# Fitting a helical minibinder to an opioid growth factor receptor-related protein

A phenylalanine stands out from a loop at one side of this binding site, offering its ring to an approaching partner. It belongs to the target, an opioid growth factor receptor-related protein from Pseudanabaena, of which the sequence here may be a single domain. The starting binder was a helical protein of 86 residues. All structures were modelled, and computation rather than experiment decided whether a mutation strengthened binding, weakened it or left it alone.

Target sequence: MNALLSFYRGESANPEGRKLEDIWIWQRDRLENVHNYIQWLFPLPEPSKFSANAPILDESVIAAFLADKELRKNLYRSFKLLLDFYGLQCVTSQELGVQITKAANFDSRRQYWLRPMNHNHLRITRILRSLSLLGLKAYAKAFLACLQELYRENPKAIDPKTMEFWTKAV

Starting binder sequence: GLSEAEKAQKREELIVEVEKKLKGAAPYDIAELLAIGVELIDASPEAVRLVREAMYYVELADFTGDPKYKAKADSLFPQTLEVLKQ

Here is the predicted structure of the unmutated complex.
Amino acid sequence: MNALLSFYRGESANPEGRKLEDIWIWQRDRLENVHNYIQWLFPLPEPSKFSANAPILDESVIAAFLADKELRKNLYRSFKLLLDFYGLQCVTSQELGVQITKAANFDSRRQYWLRPMNHNHLRITRILRSLSLLGLKAYAKAFLACLQELYRENPKAIDPKTMEFWTKAV
Amino acid sequence: GLSEAEKAQKREELIVEVEKKLKGAAPYDIAELLAIGVELIDASPEAVRLVREAMYYVELADFTGDPKYKAKADSLFPQTLEVLKQ
Repeated sequence: MNALLSFYRGESANPEGRKLEDIWIWQRDRLENVHNYIQWLFPLPEPSKFSANAPILDESVIAAFLADKELRKNLYRSFKLLLDFYGLQCVTSQELGVQITKAANFDSRRQYWLRPMNHNHLRITRILRSLSLLGLKAYAKAFLACLQELYRENPKAIDPKTMEFWTKAV
Repeated sequence: GLSEAEKAQKREELIVEVEKKLKGAAPYDIAELLAIGVELIDASPEAVRLVREAMYYVELADFTGDPKYKAKADSLFPQTLEVLKQ
């Protein structure tokens, strides 16, 4: 059984003993300070050089996510968790499709990530790329559009190199 | 929250754990230990800043594979430890 699929189906914990549904109820400080959960929520094909337990996203897992709406719903739930952490929200309508906008808590949450040389910028790169690979590319595009607007509004908080990473991730 | 006495005890435990991990733990493990610890004990703004910078460079090193970013992160862990000892 592939460990990443078992984790994303809610059937098993990751090597740190953390189940998907348990992570979904974590509070802000735990989401900020714990590192390796993000690699399990938003897996990538590239191996981590510094985390032996990081899962590797292979073609069989990608195919499973593309074929299975329940896996994509769980991925979306994980995305919603991180949007809330960033003070953002997802809005879907027939007319405009998927949009990512500032949530009511944006002014409170922006202080933790919308500032220069912040590790969350690299987590966002991971989120964008993982969504794009796993069947939620429309959400990745909407998130990128929101980030581009935030960059325009806050040019000193986001390095141009960061925007380059984010753009290439979608 | 923790009392001042509890924070002082947790601070000493953090220092010992970090010194142990500097001998060979993965950079992400060191960064996570420091990040959790400095928040728990309400460490100085300087310690928090150093930890956040270290977290950034560990992730950047992993993402790019460029050894200069790993070297930067490695230099920040002992600096954070020194600030915690003050």

That phenylalanine, F50, met the binder's Y28, A61, D62 and K70. The binder's second helix ran along a polar stretch of the target around N33, V34 and H35, while its third helix crossed the target's M117, H119 and L122 and reached T125 and F165. Each trial was made on, and compared with, the best design up to that point, called the parent. Mutations always refer to the binder.

## The polar stretch around the target's N33

Trial 1 made E32Y, in the second helix, and was predicted to diminish binding. The binder's glutamate had formed a salt bridge with the target's R18, rested against V34 and H35, and hydrogen bonded to the H35 backbone. The variant could not be placed on the target with confidence. Tyrosine is neutral and bulkier, so it probably could not stand in for a carboxylate here.

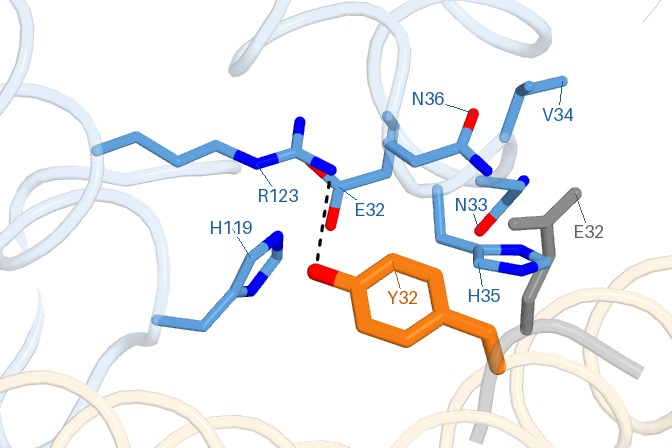
E32Y near the target's N33, V34 and H35, with the old side chain in gray, the new one in orange and target residues in blue. Throughout, dashed lines are the polar contacts of just the one model drawn; the text counts only contacts that most of the models share.

In trial 2, E32A came with Y56F, and predicted binding fell. Alanine removed the glutamate's charge and its hydrogen bond acceptors. Phenylalanine removed the hydroxyl from a third-helix ring that had lain against the target's M117, N118, H119 and L122. With no reliable model of the complex, the two effects could not be separated.

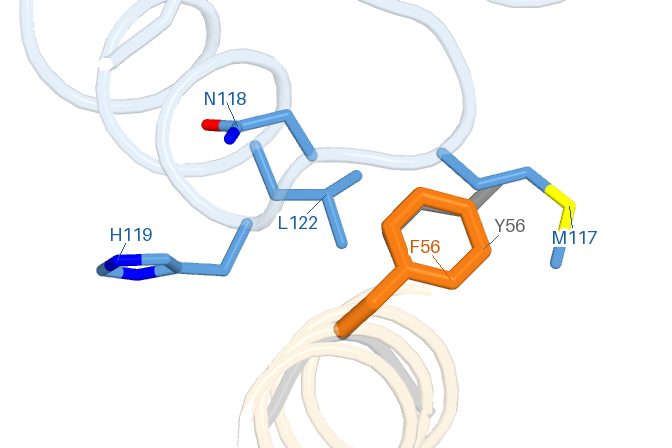
Y56F beside the target's M117, N118, H119 and L122, with the variant laid onto the parent's pose.

Trial 3 paired E32M with F63I and was also expected to diminish binding. Methionine has roughly the reach of glutamate but no charge, and isoleucine shortened a side chain that had touched the target's T125 and F165. The binder's placement was again uncertain. Three replacements of its E32 had now fared poorly, although only the tyrosine had been tested alone.

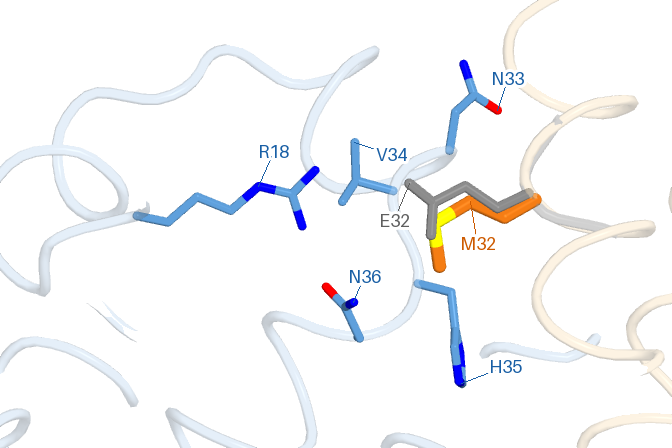
E32M near the target's R18, V34 and H35, with the variant laid onto the parent's pose.

I36Y, in trial 4, lowered predicted binding. The isoleucine sat one helical turn beyond the binder's E32 and leaned on the target's N33. No dependable pose emerged for the tyrosine, perhaps because its long ring did not fit where the compact side chain had.

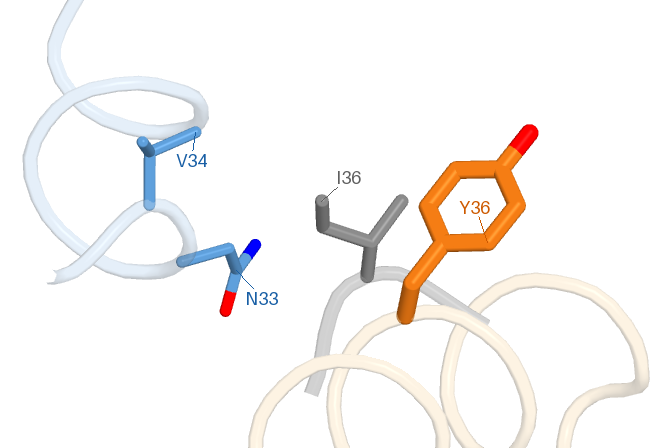
I36Y beside the target's N33 and V34.

Trial 5 combined R52L with K70R, a pair predicted to diminish binding. R52, on the third helix, had made a salt bridge to the target's E32 and a hydrogen bond to N33, neither of which a leucine side chain can provide. K70, on the fourth helix, had touched the target's F50, and arginine kept its charge. The loss of polar pairing was the likelier cause, but the unresolved pose left that unproven. The starting design remained the parent.

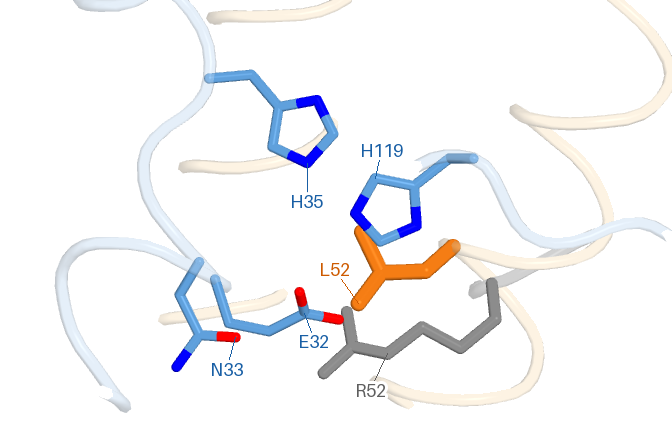
R52L near the target's E32, N33, H35 and H119.

## From the target's F165 to H119

Trial 6 introduced F63Y, which was predicted to boost binding greatly. The phenylalanine had rested on the target's T125 and F165; tyrosine kept both and also reached L122. Elsewhere, the binder's E32 stopped packing against H35. No hydrogen bond to the target appeared for the new hydroxyl, so a better-seated ring was a reasonable inference, though the contacts hardly accounted for so large a gain. This variant became the parent.

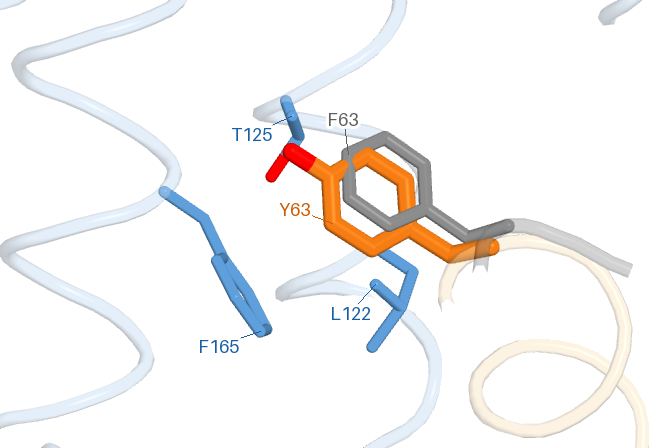
F63Y with the target's L122, T125 and F165.

Y28F and R52N together, in trial 7, sharply diminished predicted binding. On the second helix, F28 lay against the target's H35 and F50 just as the tyrosine had. R52 by now only grazed the target's E32 and Y112, and the shorter asparagine made no lasting contact. These small differences did not explain the drop, and neither mutation could be singled out.

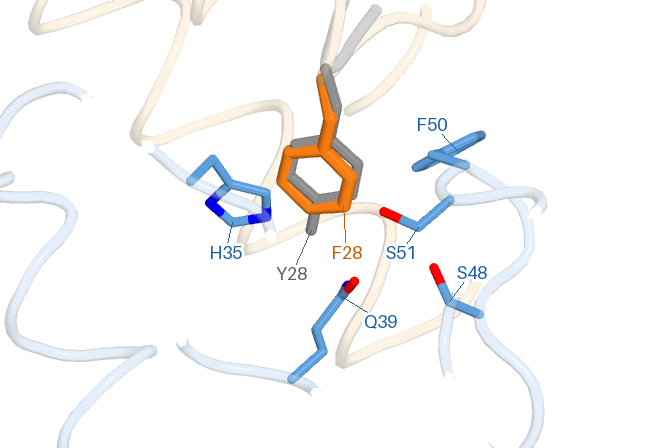
Y28F among the target's H35, Q39, S48, F50 and S51.

Trial 8 brought in A26D and A35E, and the predicted loss of binding was large. The binder's A26, in the loop before the second helix, had brushed the target's F50, and its A35 had originally packed against N33. The variant found no convincing position on the target. Both mutations put charge and bulk in place of a methyl group, and the new glutamate may have been unwelcome near the target's own E32.

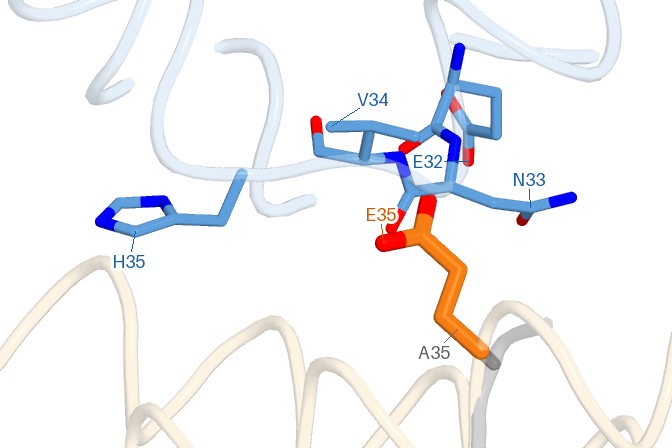
A35E near the target's E32, N33, V34 and H35, with the variant laid onto the parent's pose.

For M55R, in trial 9, the prediction was a boost in binding. This third-helix methionine had simply rested on the target's H119. Arginine kept that contact and added a salt bridge to the target's E32 and a hydrogen bond to its backbone, while the binder's E53 came against M117. A long side chain with a polar tip apparently served both neighbours well enough to offset the nearby positive charge of the target's R123. The mutation was carried forward.

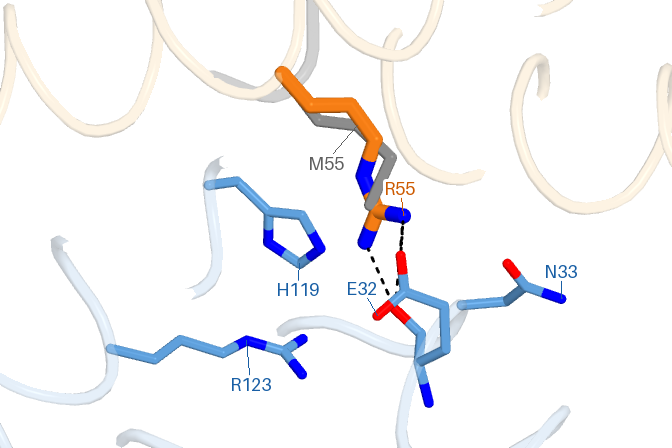
M55R among the target's E32, N33, H119 and R123.

Trial 10 joined A26P to E59Y and was predicted to boost binding. Proline only skimmed the target's F50, as alanine had. On the third helix, E59 had touched only L122, whereas Y59 nestled among the target's H35, H119, L122 and R123 and hydrogen bonded to H35 and R123. The binder's R55 gave up its salt bridge but gained packing on N33. The contacts pointed to the tyrosine, though proline may have helped by stiffening the loop. Both passed into the new parent.

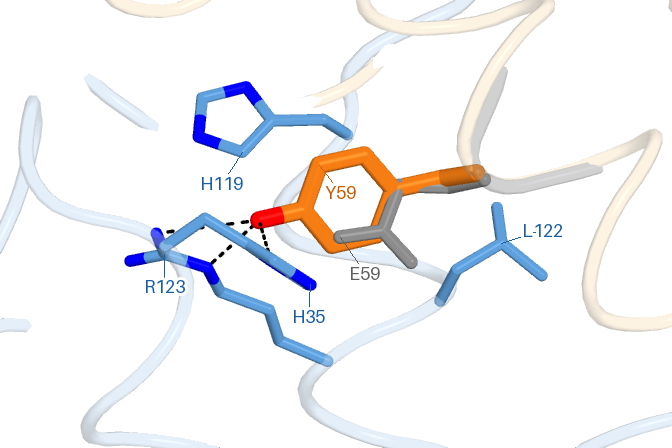
E59Y among the target's H35, H119, L122 and R123.

## The F50 loop and the rings of the third helix

Trial 11 tested A61R, which was predicted to diminish binding severely. The third-helix alanine had sat against the target's F50. Arginine still touched that ring but also pressed on K49, bringing two positive charges together. Repulsion, crowding or both could have been responsible.

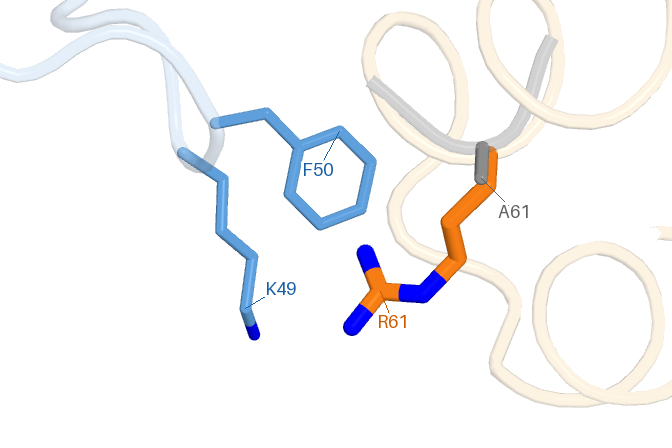
A61R next to the target's K49 and F50.

In trial 12, Y56W with A61F likewise caused a steep fall in predicted binding. Tryptophan met the same target residues as Y56 had: M117, N118 and L122. F61 extended from F50 to K49, the binder's K70 lost touch with F50, and its L60 gained contact with L122. Since both a charged and a neutral large residue at position 61 had accompanied heavy losses, limited room was a plausible common cause, although the tryptophan may have contributed here.

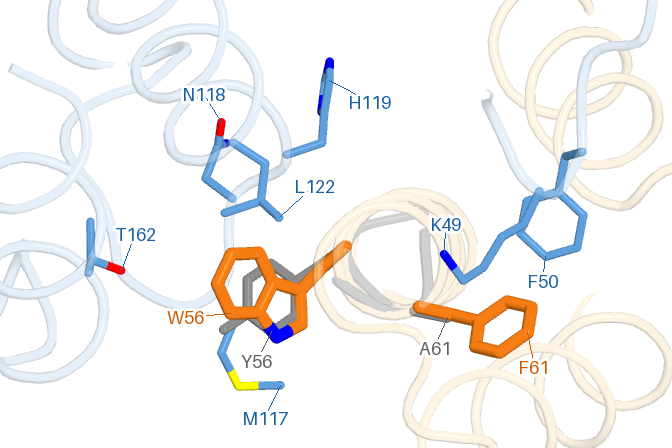
Y56W and A61F with the target's K49, F50, M117, N118 and L122.

Trial 13, Y28F with Y63E, was predicted to diminish binding. F28 again preserved the contacts with the target's H35 and F50. E63 kept only L122, leaving T125 and F165, and the binder's V58 slipped off F50. Trading a ring for a charge on this largely nonpolar patch seemed the clearest cost. However, Y28F had now appeared in two unfavorable pairs and could not be assumed harmless.

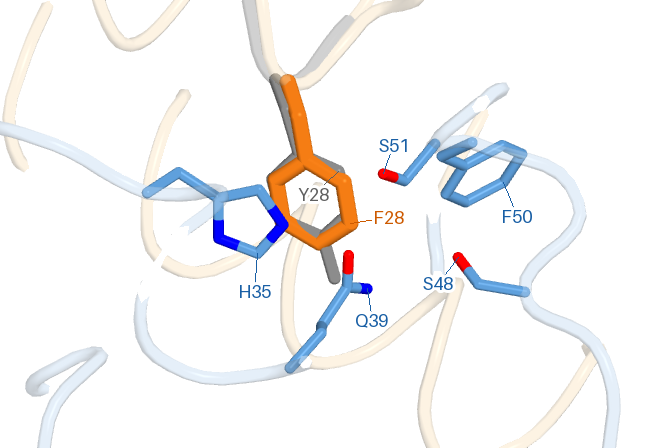
Y28F near the target's H35, Q39, F50 and S51.

Y59P diminished predicted binding in trial 14. Proline retained only the target's L122, losing the tyrosine's hydrogen bonds and its packing on H35, H119 and R123. The binder's R55 left N33 and regained its salt bridge to the target's E32, and Y56 came away from L122. The result supported a real role for Y59, with the caveat that proline can also distort a helix.

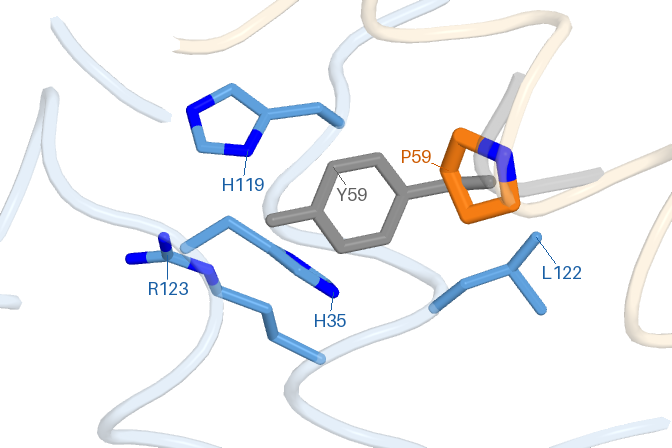
Y59P with the target's H35, H119, L122 and R123.

## The first helix and the polar contacts

Trial 15 made E12S and K23F, leaving predicted binding essentially unchanged. Both positions lay on the first helix, and neither held a steady contact with the target before or after. Even substantial changes in chemistry apparently mattered little away from the interface. The parent was retained.

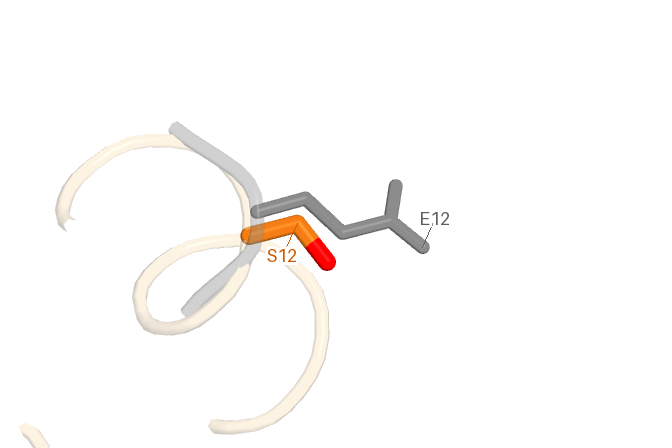
E12S, with no target residue close enough to be drawn.

With E32A and D62N, trial 16 was predicted to diminish binding drastically. The binder's E32 had touched the target's V34 and bonded to the H35 backbone. Its D62, on the third helix, had bonded to S48 and the K49 backbone while resting on S48 and F50. In the variant the binder shifted: A32 met F50 instead, N62 had no steady partner, P27 left F50, and R55 let go of N33. The two carboxylates probably helped fix the binder's orientation, though their shares were not separated.

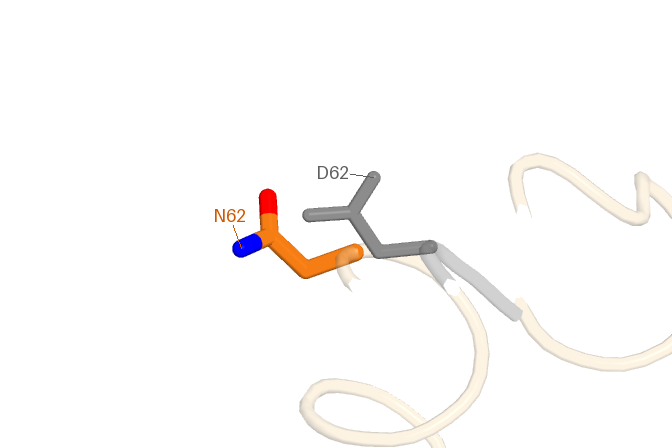
D62N, with the parent laid onto the new pose and no target residue close enough to be drawn.

Trial 17 combined E39D and R55F, and binding was expected to weaken. E39, on the second helix, had formed a salt bridge with the target's R28 and a hydrogen bond with N33. The shorter aspartate made neither and lay near the like-charged D29. F55 rested on the target's H35 and H119 but lacked the arginine's hydrogen bonds to the backbone of the target's E32 and N33. The binder's A35 regained contact with N33, which evidently did not make up for the polar losses.

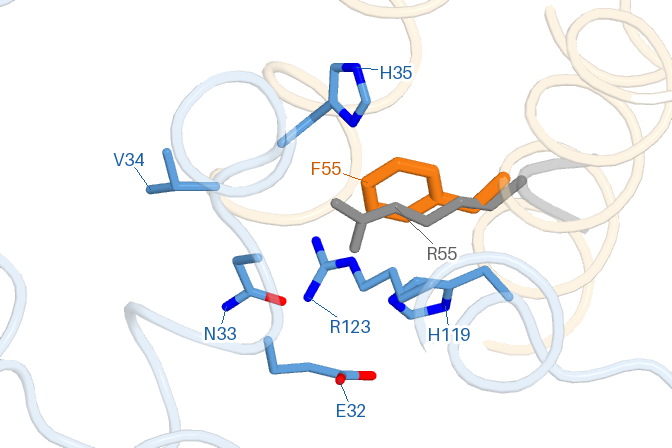
R55F among the target's E32, N33, H35, H119 and R123.

## What the site asks of a binder

The best design was the one from trial 10, carrying A26P, M55R, E59Y and F63Y. Its interface was modelled with confidence, and it was predicted to bind far better than the starting design.

Final binder sequence: GLSEAEKAQKREELIVEVEKKLKGAPPYDIAELLAIGVELIDASPEAVRLVREARYYVYLADYTGDPKYKAKADSLFPQTLEVLKQ

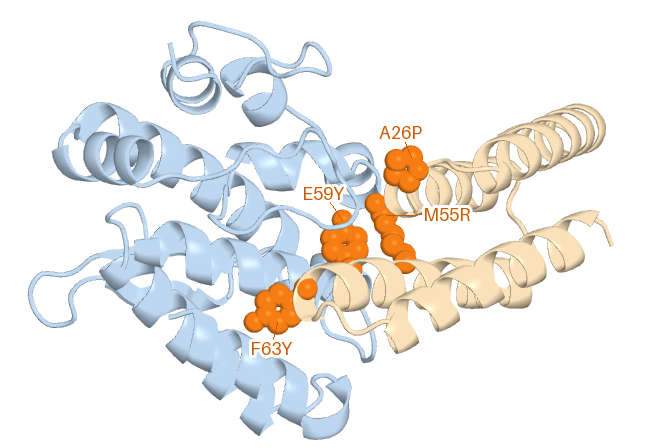
The whole final complex, with the target in pale blue, the binder in pale orange and the side chains that differ from the start as orange spheres.

The predictions favored a third helix bearing long or aromatic side chains with polar tips. The strongest evidence was for tyrosine at binder position 63, over the target's L122, T125 and F165. They also favored tyrosine at 59, bonding to the target's H35 and R123, and arginine at 55, lying along H119 and reaching the backbone of the target's E32 and N33.

Around the target's F50, they favored a small residue at binder position 61. On the less direct evidence of paired mutations, they supported keeping D62 for the target's S48 and K49, E39 for its R28, and the tyrosines at 28 and 56. Along the polar stretch, glutamate at binder position 32 and compact isoleucine at 36 were preferred to the replacements tried.

The changes to avoid, by these predictions, were bulk at binder positions 36 and 61, positive charge beside the target's K49, proline at 59, and probably the removal or shortening of the acidic side chains that held the binder in position.